# Side-chain changes in a nanobody designed against a putative superoxide dismutase

The target was a putative superoxide dismutase from Weeksellaceae, possibly a single domain of it: MKKIKFLFTVMAVFFMSQVVSAQTSEWKEKTEFHKVMSQTFHPAEEGNFAPIKSRIDEMETKAVAFKNSEIPADFGNKDAIKKSLKKLVKETKAFNKKIKSGASDEALKNDFMALHDTFHTIVGLCKAEDEHEH

The starting design was a 116-residue nanobody (VHH): QVQLQESGGGLVQAGGSLRLSCVASGRIPSSDLSVWFRQAPGKERKFVAAIAGSSIIYAESVKGRFTISRDNAKNTVHLQMNSLKPEDTAVYYCHSWVYDTDKNYWGKGTQVTVSS

A model of the two together, with the target as the first chain:
């Protein structure tokens, strides 16, 4: 009796946690780009540029897919987000060319930080409230 | 916790300049988003400019005339507004999004009036 009620309580808490996560509007292309950015940028912060050098073509493909995707209806600031996505693609393509040209890690650092900042702008604009947001 | 205060608004003739400032009472990391919005009477609040670290974007209507910048030492975001037009008349709002806390902050706004 107690163990069965405890199990149902744990399942209910787990279900509520899953439901809260599932209620967040999903933007698959943003999540996919974020994954590549996170997995390549954090090593670079520690001086390891090998991950981004090996994955820059993947990052560019995902940046283009992100820019071309439809912004979910519940996001505000769509015009600003679209401008930032165009900037993200432009910067990712330029960064790819610089990597392919054999630029040093020191020469790449500021460009990669700028690219990361552009992605943060997109994330923050997704979080900014406006009067038609719900 | 964080409070934002705009200043630098006022009355100016067309073709003139104003510099808006937004001072935060708490620290806003330089990589986090700061935005200027504006709202004309009876209109929706509209995006003007944003800055996060070195990443800057502008609304098309202000590009080439307005410059957003950040002074991290003073915890301040600026909007330099040049070649002002009557269409720029609005209340200008400062907005910040803090990544680590996922919190949004808004200032009370400052009036900008551009006369013909």
């Amino acid at each position: 009796m107690k163990k069965i009620k405890f199990l149902f309580t744990v399942m209910a808490v787990f279900f509520m946690s899953q439901v809260v996560s599932a209620q967040t509007s999903e933007w698959k292309e943003k999540t996919e780009f974020h994954k590549v950015m996170s997995q390549t940028f954090h090593p670079a912060e520690e001086g390891n540029f090998a991950p981004i050098k090996s994955r820059i073509d993947e990052m560019e493909t995902k940046a283009v897919a992100f820019k071309n995707s439809e912004i979910p209806a519940d996001f505000g600031n769509k015009d600003a987000i679209k401008k930032s996505l165009k900037k993200l693609v432009k910067e990712t393509k330029a960064f790819n060319k610089k990597i392919k040209s054999g630029a040093s890690d020191e020469a790449l650092k500021n460009d990669f930080m700028a690219l990361h900042d552009t992605f943060h702008t997109i994330v923050g604009l997704c979080k900014a409230e406006d009067e038609h947001e719900h | 916790q964080v409070q934002l205060q705009e200043s630098g608004g006022g009355l100016v003739q067309a073709g003139g300049s104003l510099r808006l400032s937004c001072v935060a009472s708490g620290r806003i990391p330089s990589s986090d988003l700061s935005v200027w919005f504006r709202q004309a009477p009876g209109k929706e609040r509209k995006f003007v400019a944003a800055i996060a670290g070195s990443s800057i974007i502008y609304a098309e209507s202000v590009k080439g005339r307005f410059t957003i910048s950040r002074d991290n030492a003073k915890n301040t975001v600026h909007l330099q507004m040049n070649s002002l037009k009557p269409e720029d008349t609005a209340v200008y709002y400062c907005h910040s999004w803090v990544y680590d806390t996922d919190k949004n902050y808004w200032g009370k706004g400052t009036q900008v009036t551009v006369s013909s």

All structures and outcomes described here were computed, and none was measured in an experiment. Numbering runs sequentially along each chain, without an antibody scheme.

The site lay on a helical surface comprising target residues A80, K83 and a stretch from D117 to A128. The nanobody's CDR2 met D117, T118 and A80, its CDR1 lay over T121, G124 and L125, and its CDR3 covered H120, V123, G124, K127 and A128. Its framework reached A80 and K83. Each round changed the binder and was compared with the best design so far.

## Round 1: I57S

I57S, in CDR2, was predicted to hurt binding severely. The isoleucine had rested against target A80, whereas the serine variant could not be placed reliably on the target. A small polar side chain probably could not replace this nonpolar contact, and the change was dropped.

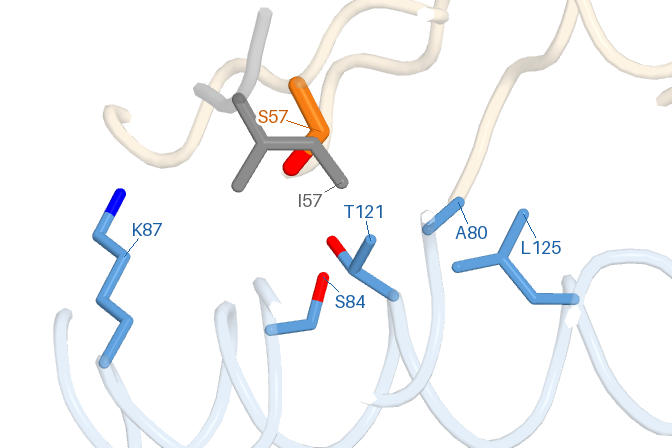
I57S near target A80, S84 and L125, with the old side chain in gray, the new one in orange and target residues in blue. Here and below, any dashes link polar atoms that lie close in one sampled model; the text follows the consensus of the predictions, so the two can differ.

## Round 2: S54G

With S54G, also in CDR2, predicted binding fell sharply. The serine had hydrogen-bonded to target D117 through both backbone and side chain, and the variant had no dependable bound structure. Glycine removes the hydroxyl and adds flexibility, which may have loosened the loop. Serine stayed.

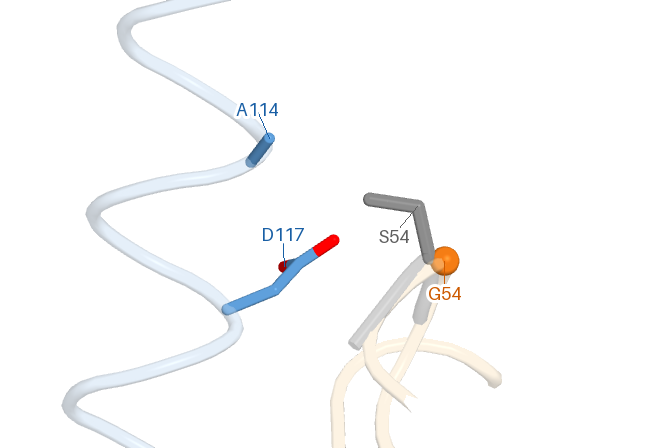
S54G beside target A114 and D117.

## Round 3: I57L and D102P

The outcome of I57L in CDR2 with D102P in CDR3 was a predicted loss of binding. I57 had touched target A80, and D102 had formed a salt bridge with target K127. The variant's placement was uncertain. Leucine branches differently from isoleucine, while proline removes the charge and constrains the backbone, so either could have been responsible. Neither was kept.

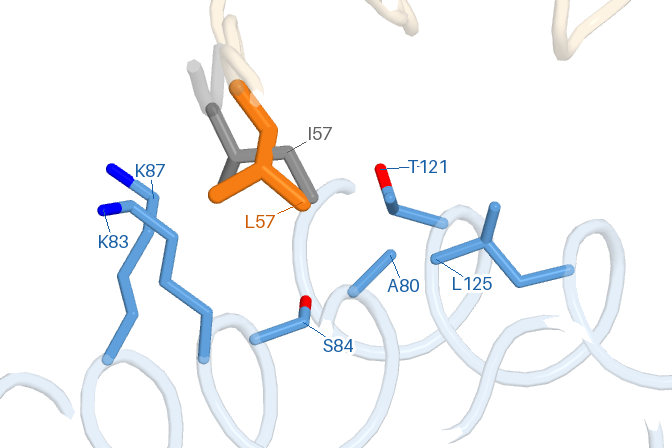
I57L near target A80, K83, S84 and L125.

## Round 4: S55R

The S55R variant was expected to bind far less strongly. In CDR2, S55 had nestled against target D117 and T118 and hydrogen-bonded to T118. No convincing complex emerged with arginine, which may be too long for this close contact, and it was discarded.

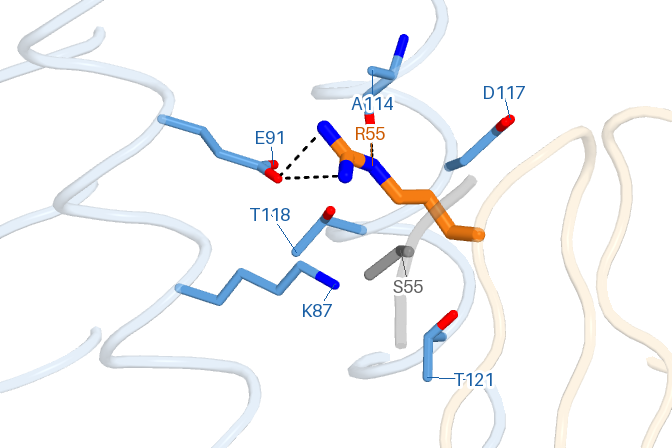
S55R among target K87, E91, D117, T118 and T121.

## Round 5: S55D

S55D was also predicted to hurt binding badly, and the variant's position on the target was unresolved. Aspartate would put a negative charge near target D117, where serine had offered a neutral hydroxyl to T118. With both charges faring poorly, the position appeared to prefer a small, uncharged residue. Serine remained.

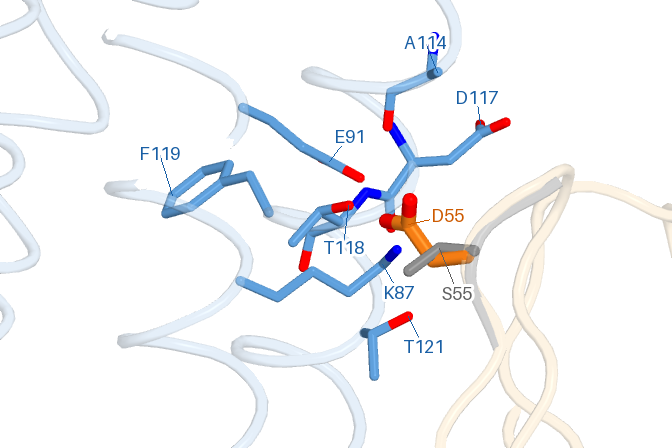
S55D, laid onto the earlier design's pose, near target K87, D117, T118 and T121.

## Round 6: S54R

With S54R, predicted binding rose. Arginine gave up the serine's side-chain hydrogen bond to target D117 but kept the backbone bond. It also lay against target A114 and hydrogen-bonded to N110, while binder R45 picked up a contact with target H132. The long side chain probably helped by reaching farther along the helix. This became the best design so far.

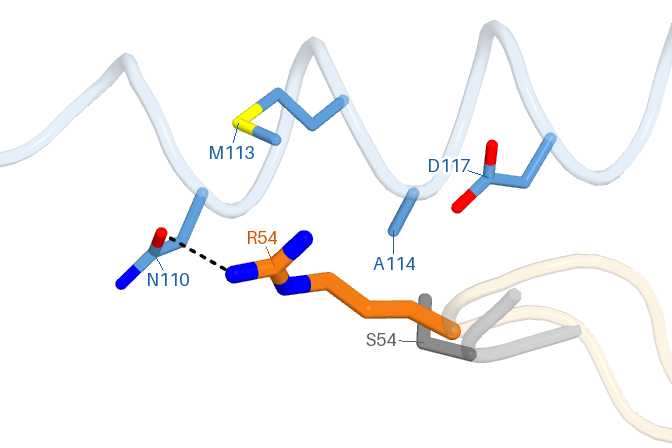
S54R alongside target N110, M113, A114 and D117.

## Round 7: A52S and R54G

The outcome of A52S with R54G, both in CDR2, was a large predicted loss, with no reliable bound structure. A52 had only grazed target D117 and T121, but R54 had engaged N110, A114 and D117. Glycine at 54 had already fared badly alone and was the likelier cause, although the effect of A52S was not isolated. Both changes were dropped.

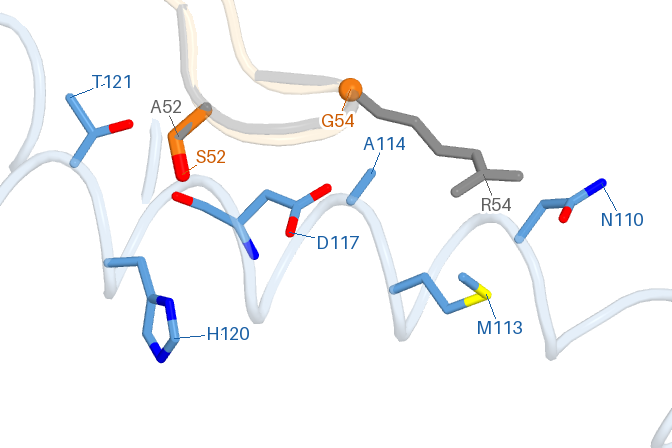
A52S and R54G, laid onto the earlier design's pose, near target N110, A114, D117 and T121.

## Round 8: L33F

The L33F variant, changed in CDR1, was expected to bind less strongly. Phenylalanine covered the same target residues as leucine: T121, G124 and L125. Elsewhere, binder F37, I57 and Y99 gained contacts with target A128, K83 and H34, respectively, but binder R54 lost its packing on A114 and D102 its packing on K127. The larger ring may have shifted how the nanobody sat on the helix. Leucine was retained.

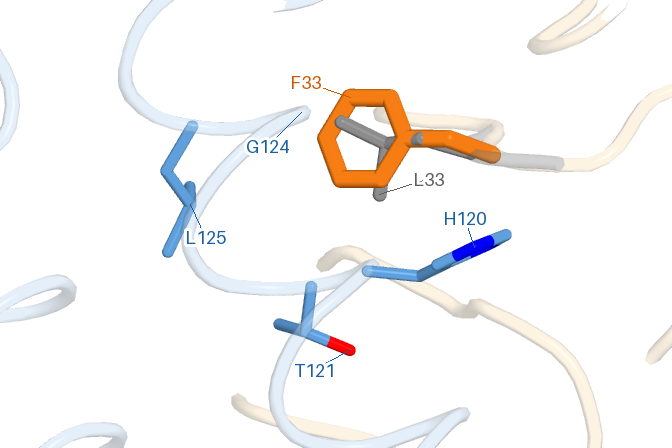
L33F near target H120, T121, G124 and L125, with the old binder laid onto the new pose.

## Round 9: S31P

S31P, in CDR1, was predicted to hurt binding. Serine had only brushed target D117 and H120, proline made no consistent contact, and binder R45 lost touch with target H132. These small differences did not clearly explain the result, though proline may have altered the loop's shape. The change was not kept.

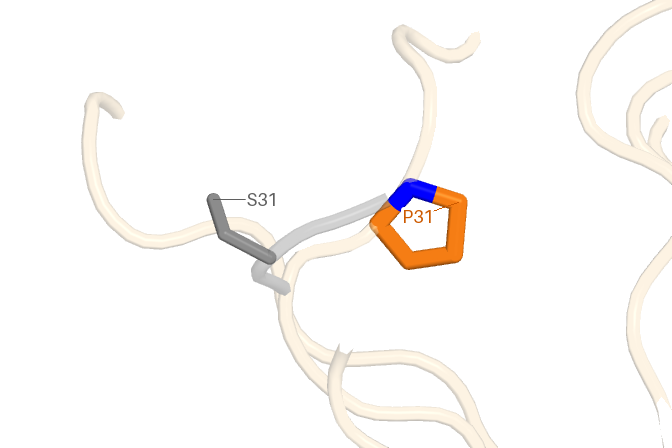
S31P, with the old binder laid onto the new pose and no target residue close enough to be drawn.

## Round 10: N104H

With N104H, in CDR3, predicted binding stayed about level. Both residues hydrogen-bonded to the backbone of target K127. Histidine packed against K127 where asparagine had packed against target E131, apparently an even trade. Asparagine stayed.

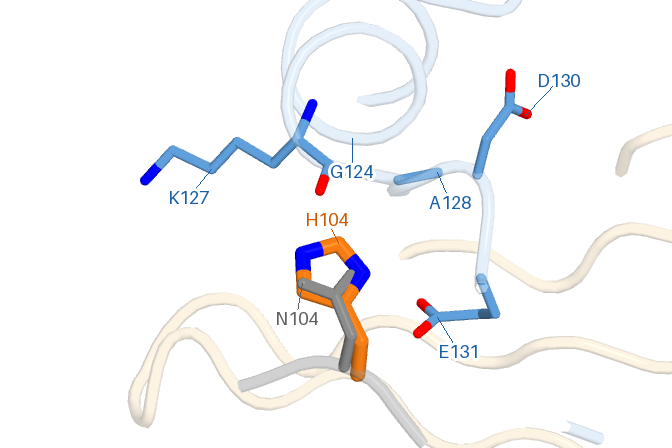
N104H beside target K127, A128, D130 and E131.

## Round 11: R54S and S55N

The outcome of R54S with S55N was a predicted loss of binding. Serine at 54 regained its side-chain bond to target D117 but gave up N110 and A114, and binder R45 lost target H132. Asparagine at 55 preserved the contacts with target D117 and T118 and added hydrogen bonds to K87 and T121. Undoing S54R could by itself account for the decline, leaving the worth of S55N uncertain. Neither change was adopted.

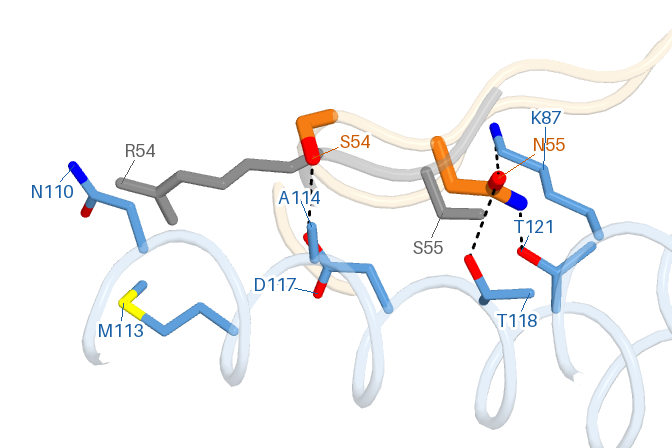
R54S and S55N near target K87, N110, A114, D117, T118 and T121.

## Round 12: A52L

The A52L variant was expected to bind far more strongly. Where alanine had scarcely reached target D117 and T121, leucine packed against D117 and H120. It probably filled a gap beside the helix, since even charged and polar residues offer surfaces for a nonpolar side chain to cover. The gain came although binder R45 lost its contact with target H132. A52L joined S54R in the best design so far.

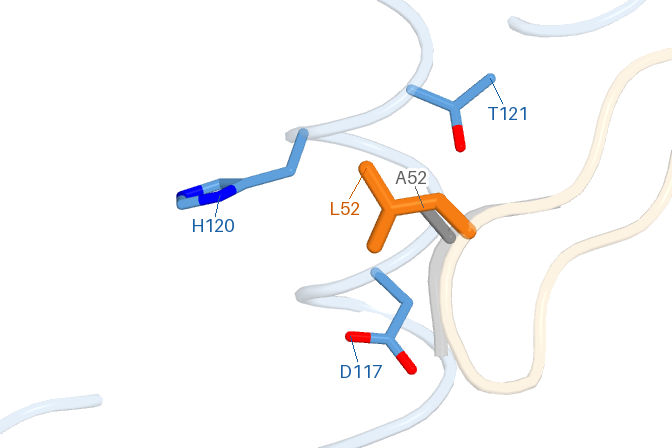
A52L against target D117, H120 and T121.

## Round 13: L33R and S55N

L33R with S55N was predicted to hurt binding severely, and no trustworthy complex was obtained. L33 had covered target T121, G124 and L125, and S55 had bonded to T118. Asparagine at 55 had allowed a defined interface in round 11, so suspicion fell on placing a long, charged arginine over a largely nonpolar patch. The effects were not separated, and both changes were discarded.

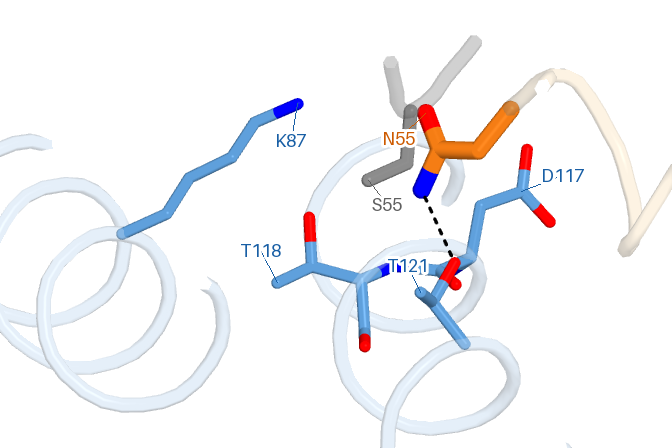
S55N near target K87, D117, T118 and T121.

## Round 14: I57F

With I57F, predicted binding fell steeply. Isoleucine had packed against target A80, and the phenylalanine variant had no well-defined position on the target. Alongside the serine result and, less directly, the leucine result, this suggested that the site required a particular size and shape as well as hydrophobicity. Isoleucine was kept.

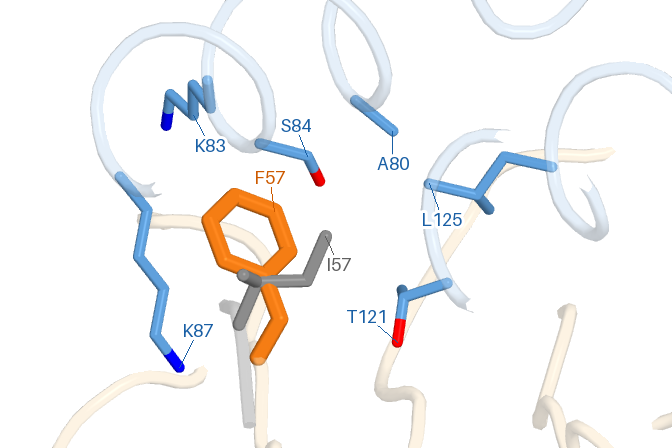
I57F among target A80, K83, S84, K87 and L125.

## Round 15: S55T and Y99R

The outcome of S55T in CDR2 with Y99R in CDR3 was a predicted gain in binding. Threonine kept the serine's contacts with target D117 and T118, added a hydrogen bond to the T118 backbone, and packed against K87 and T121. Its extra methyl group plausibly tightened the fit while preserving the hydroxyl. Arginine at 99 lay against target H120, as tyrosine had.

Elsewhere, binder F47 reached target L125 and binder I57 reached K83, while binder R45 lost a salt bridge with target D130. Neither change could be credited alone, and both were carried forward.

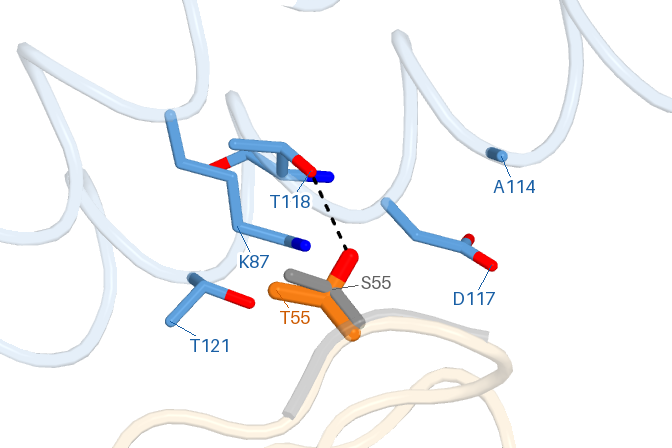
S55T among target K87, D117, T118 and T121.

## Round 16: L52K

The L52K variant was expected to bind less strongly. Lysine still touched target H120 and replaced leucine's packing on D117 with a salt bridge. Binder R45 also gained contacts with target H132, and binder W97 with H120. The new ion pair may not have repaid the cost of partly burying a charge and losing leucine's branched shape. Leucine remained.

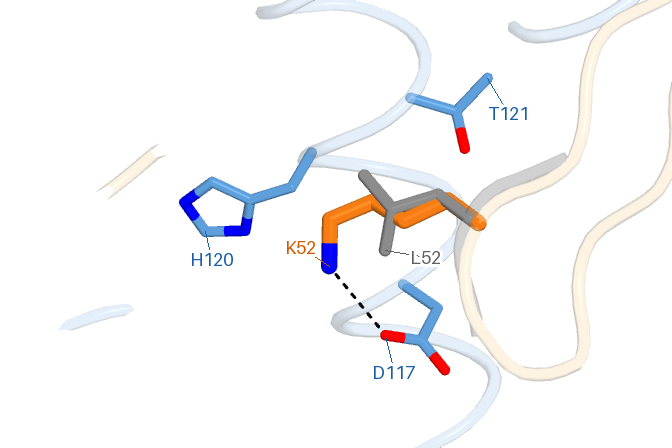
L52K beside target D117, H120 and T121.

## Round 17: R99L

R99L was predicted to hurt binding. Both side chains rested on target H120, so the contacts did not explain the difference. Arginine's flat guanidinium group may suit the histidine ring better than leucine does. Arginine was retained.

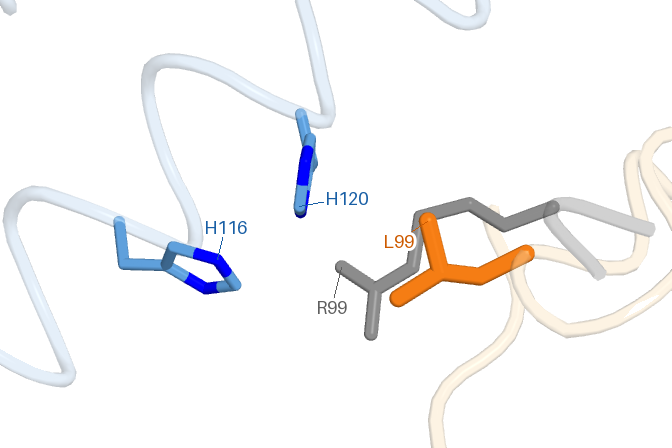
R99L near target H116 and H120.

## Round 18: Y58R

With Y58R, in CDR2, predicted binding was essentially unchanged. Tyrosine and arginine each made only glancing contact with target K83, consistent with a position at the margin of the interface. The change was not adopted.

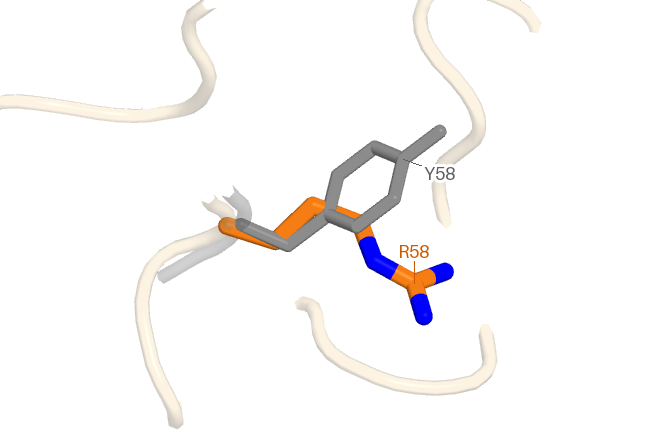
Y58R, with no target residue close enough to be drawn.

## The resulting design

The best design overall came from round 15 and carried A52L, S54R, S55T and Y99R. It was predicted to bind far better than the starting design, with a confidently modelled interface.

Its sequence was: QVQLQESGGGLVQAGGSLRLSCVASGRIPSSDLSVWFRQAPGKERKFVAAILGRTIIYAESVKGRFTISRDNAKNTVHLQMNSLKPEDTAVYYCHSWVRDTDKNYWGKGTQVTVSS

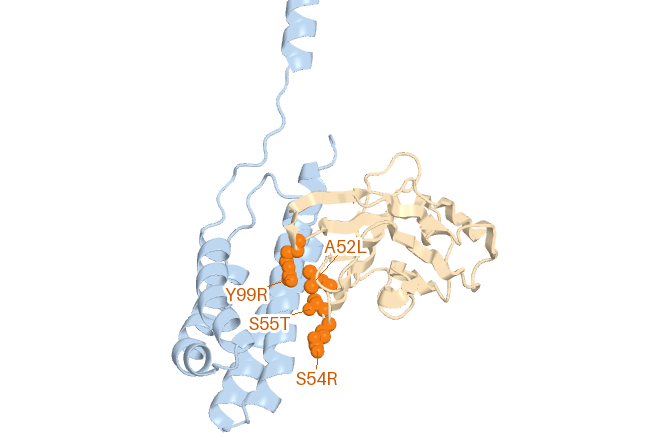
The whole final complex, with the target in pale blue, the binder in pale orange and side chains that differ from the start as orange spheres.

## What the predictions favored

The predictions favored a close fit between CDR2 and the helix around target D117. This meant a branched nonpolar leucine at binder position 52 against D117 and H120, and a long arginine at 54 reaching N110 and A114. Position 55 suited a small hydroxyl-bearing residue bonded to T118, with threonine favored in combination with R99.

Binder L33, over target T121, G124 and L125, and binder I57, beside K83 and S84 in the final design, were best left as medium-sized aliphatic residues. At 99, arginine was preferred to leucine against target H120. Binder F47 and W97 supplied aromatic packing, and E60 and D102 paired with target K83 and K127, although none of these was tested alone.

The predictions argued against glycine at 54, lysine at 52, either charge at 55, serine at 57, aromatic rings at 33 or 57, and proline at 31. Added hydrogen bonds or salt bridges did not guarantee better predicted binding, and side chains that filled the available space without crowding it appeared to serve this target best.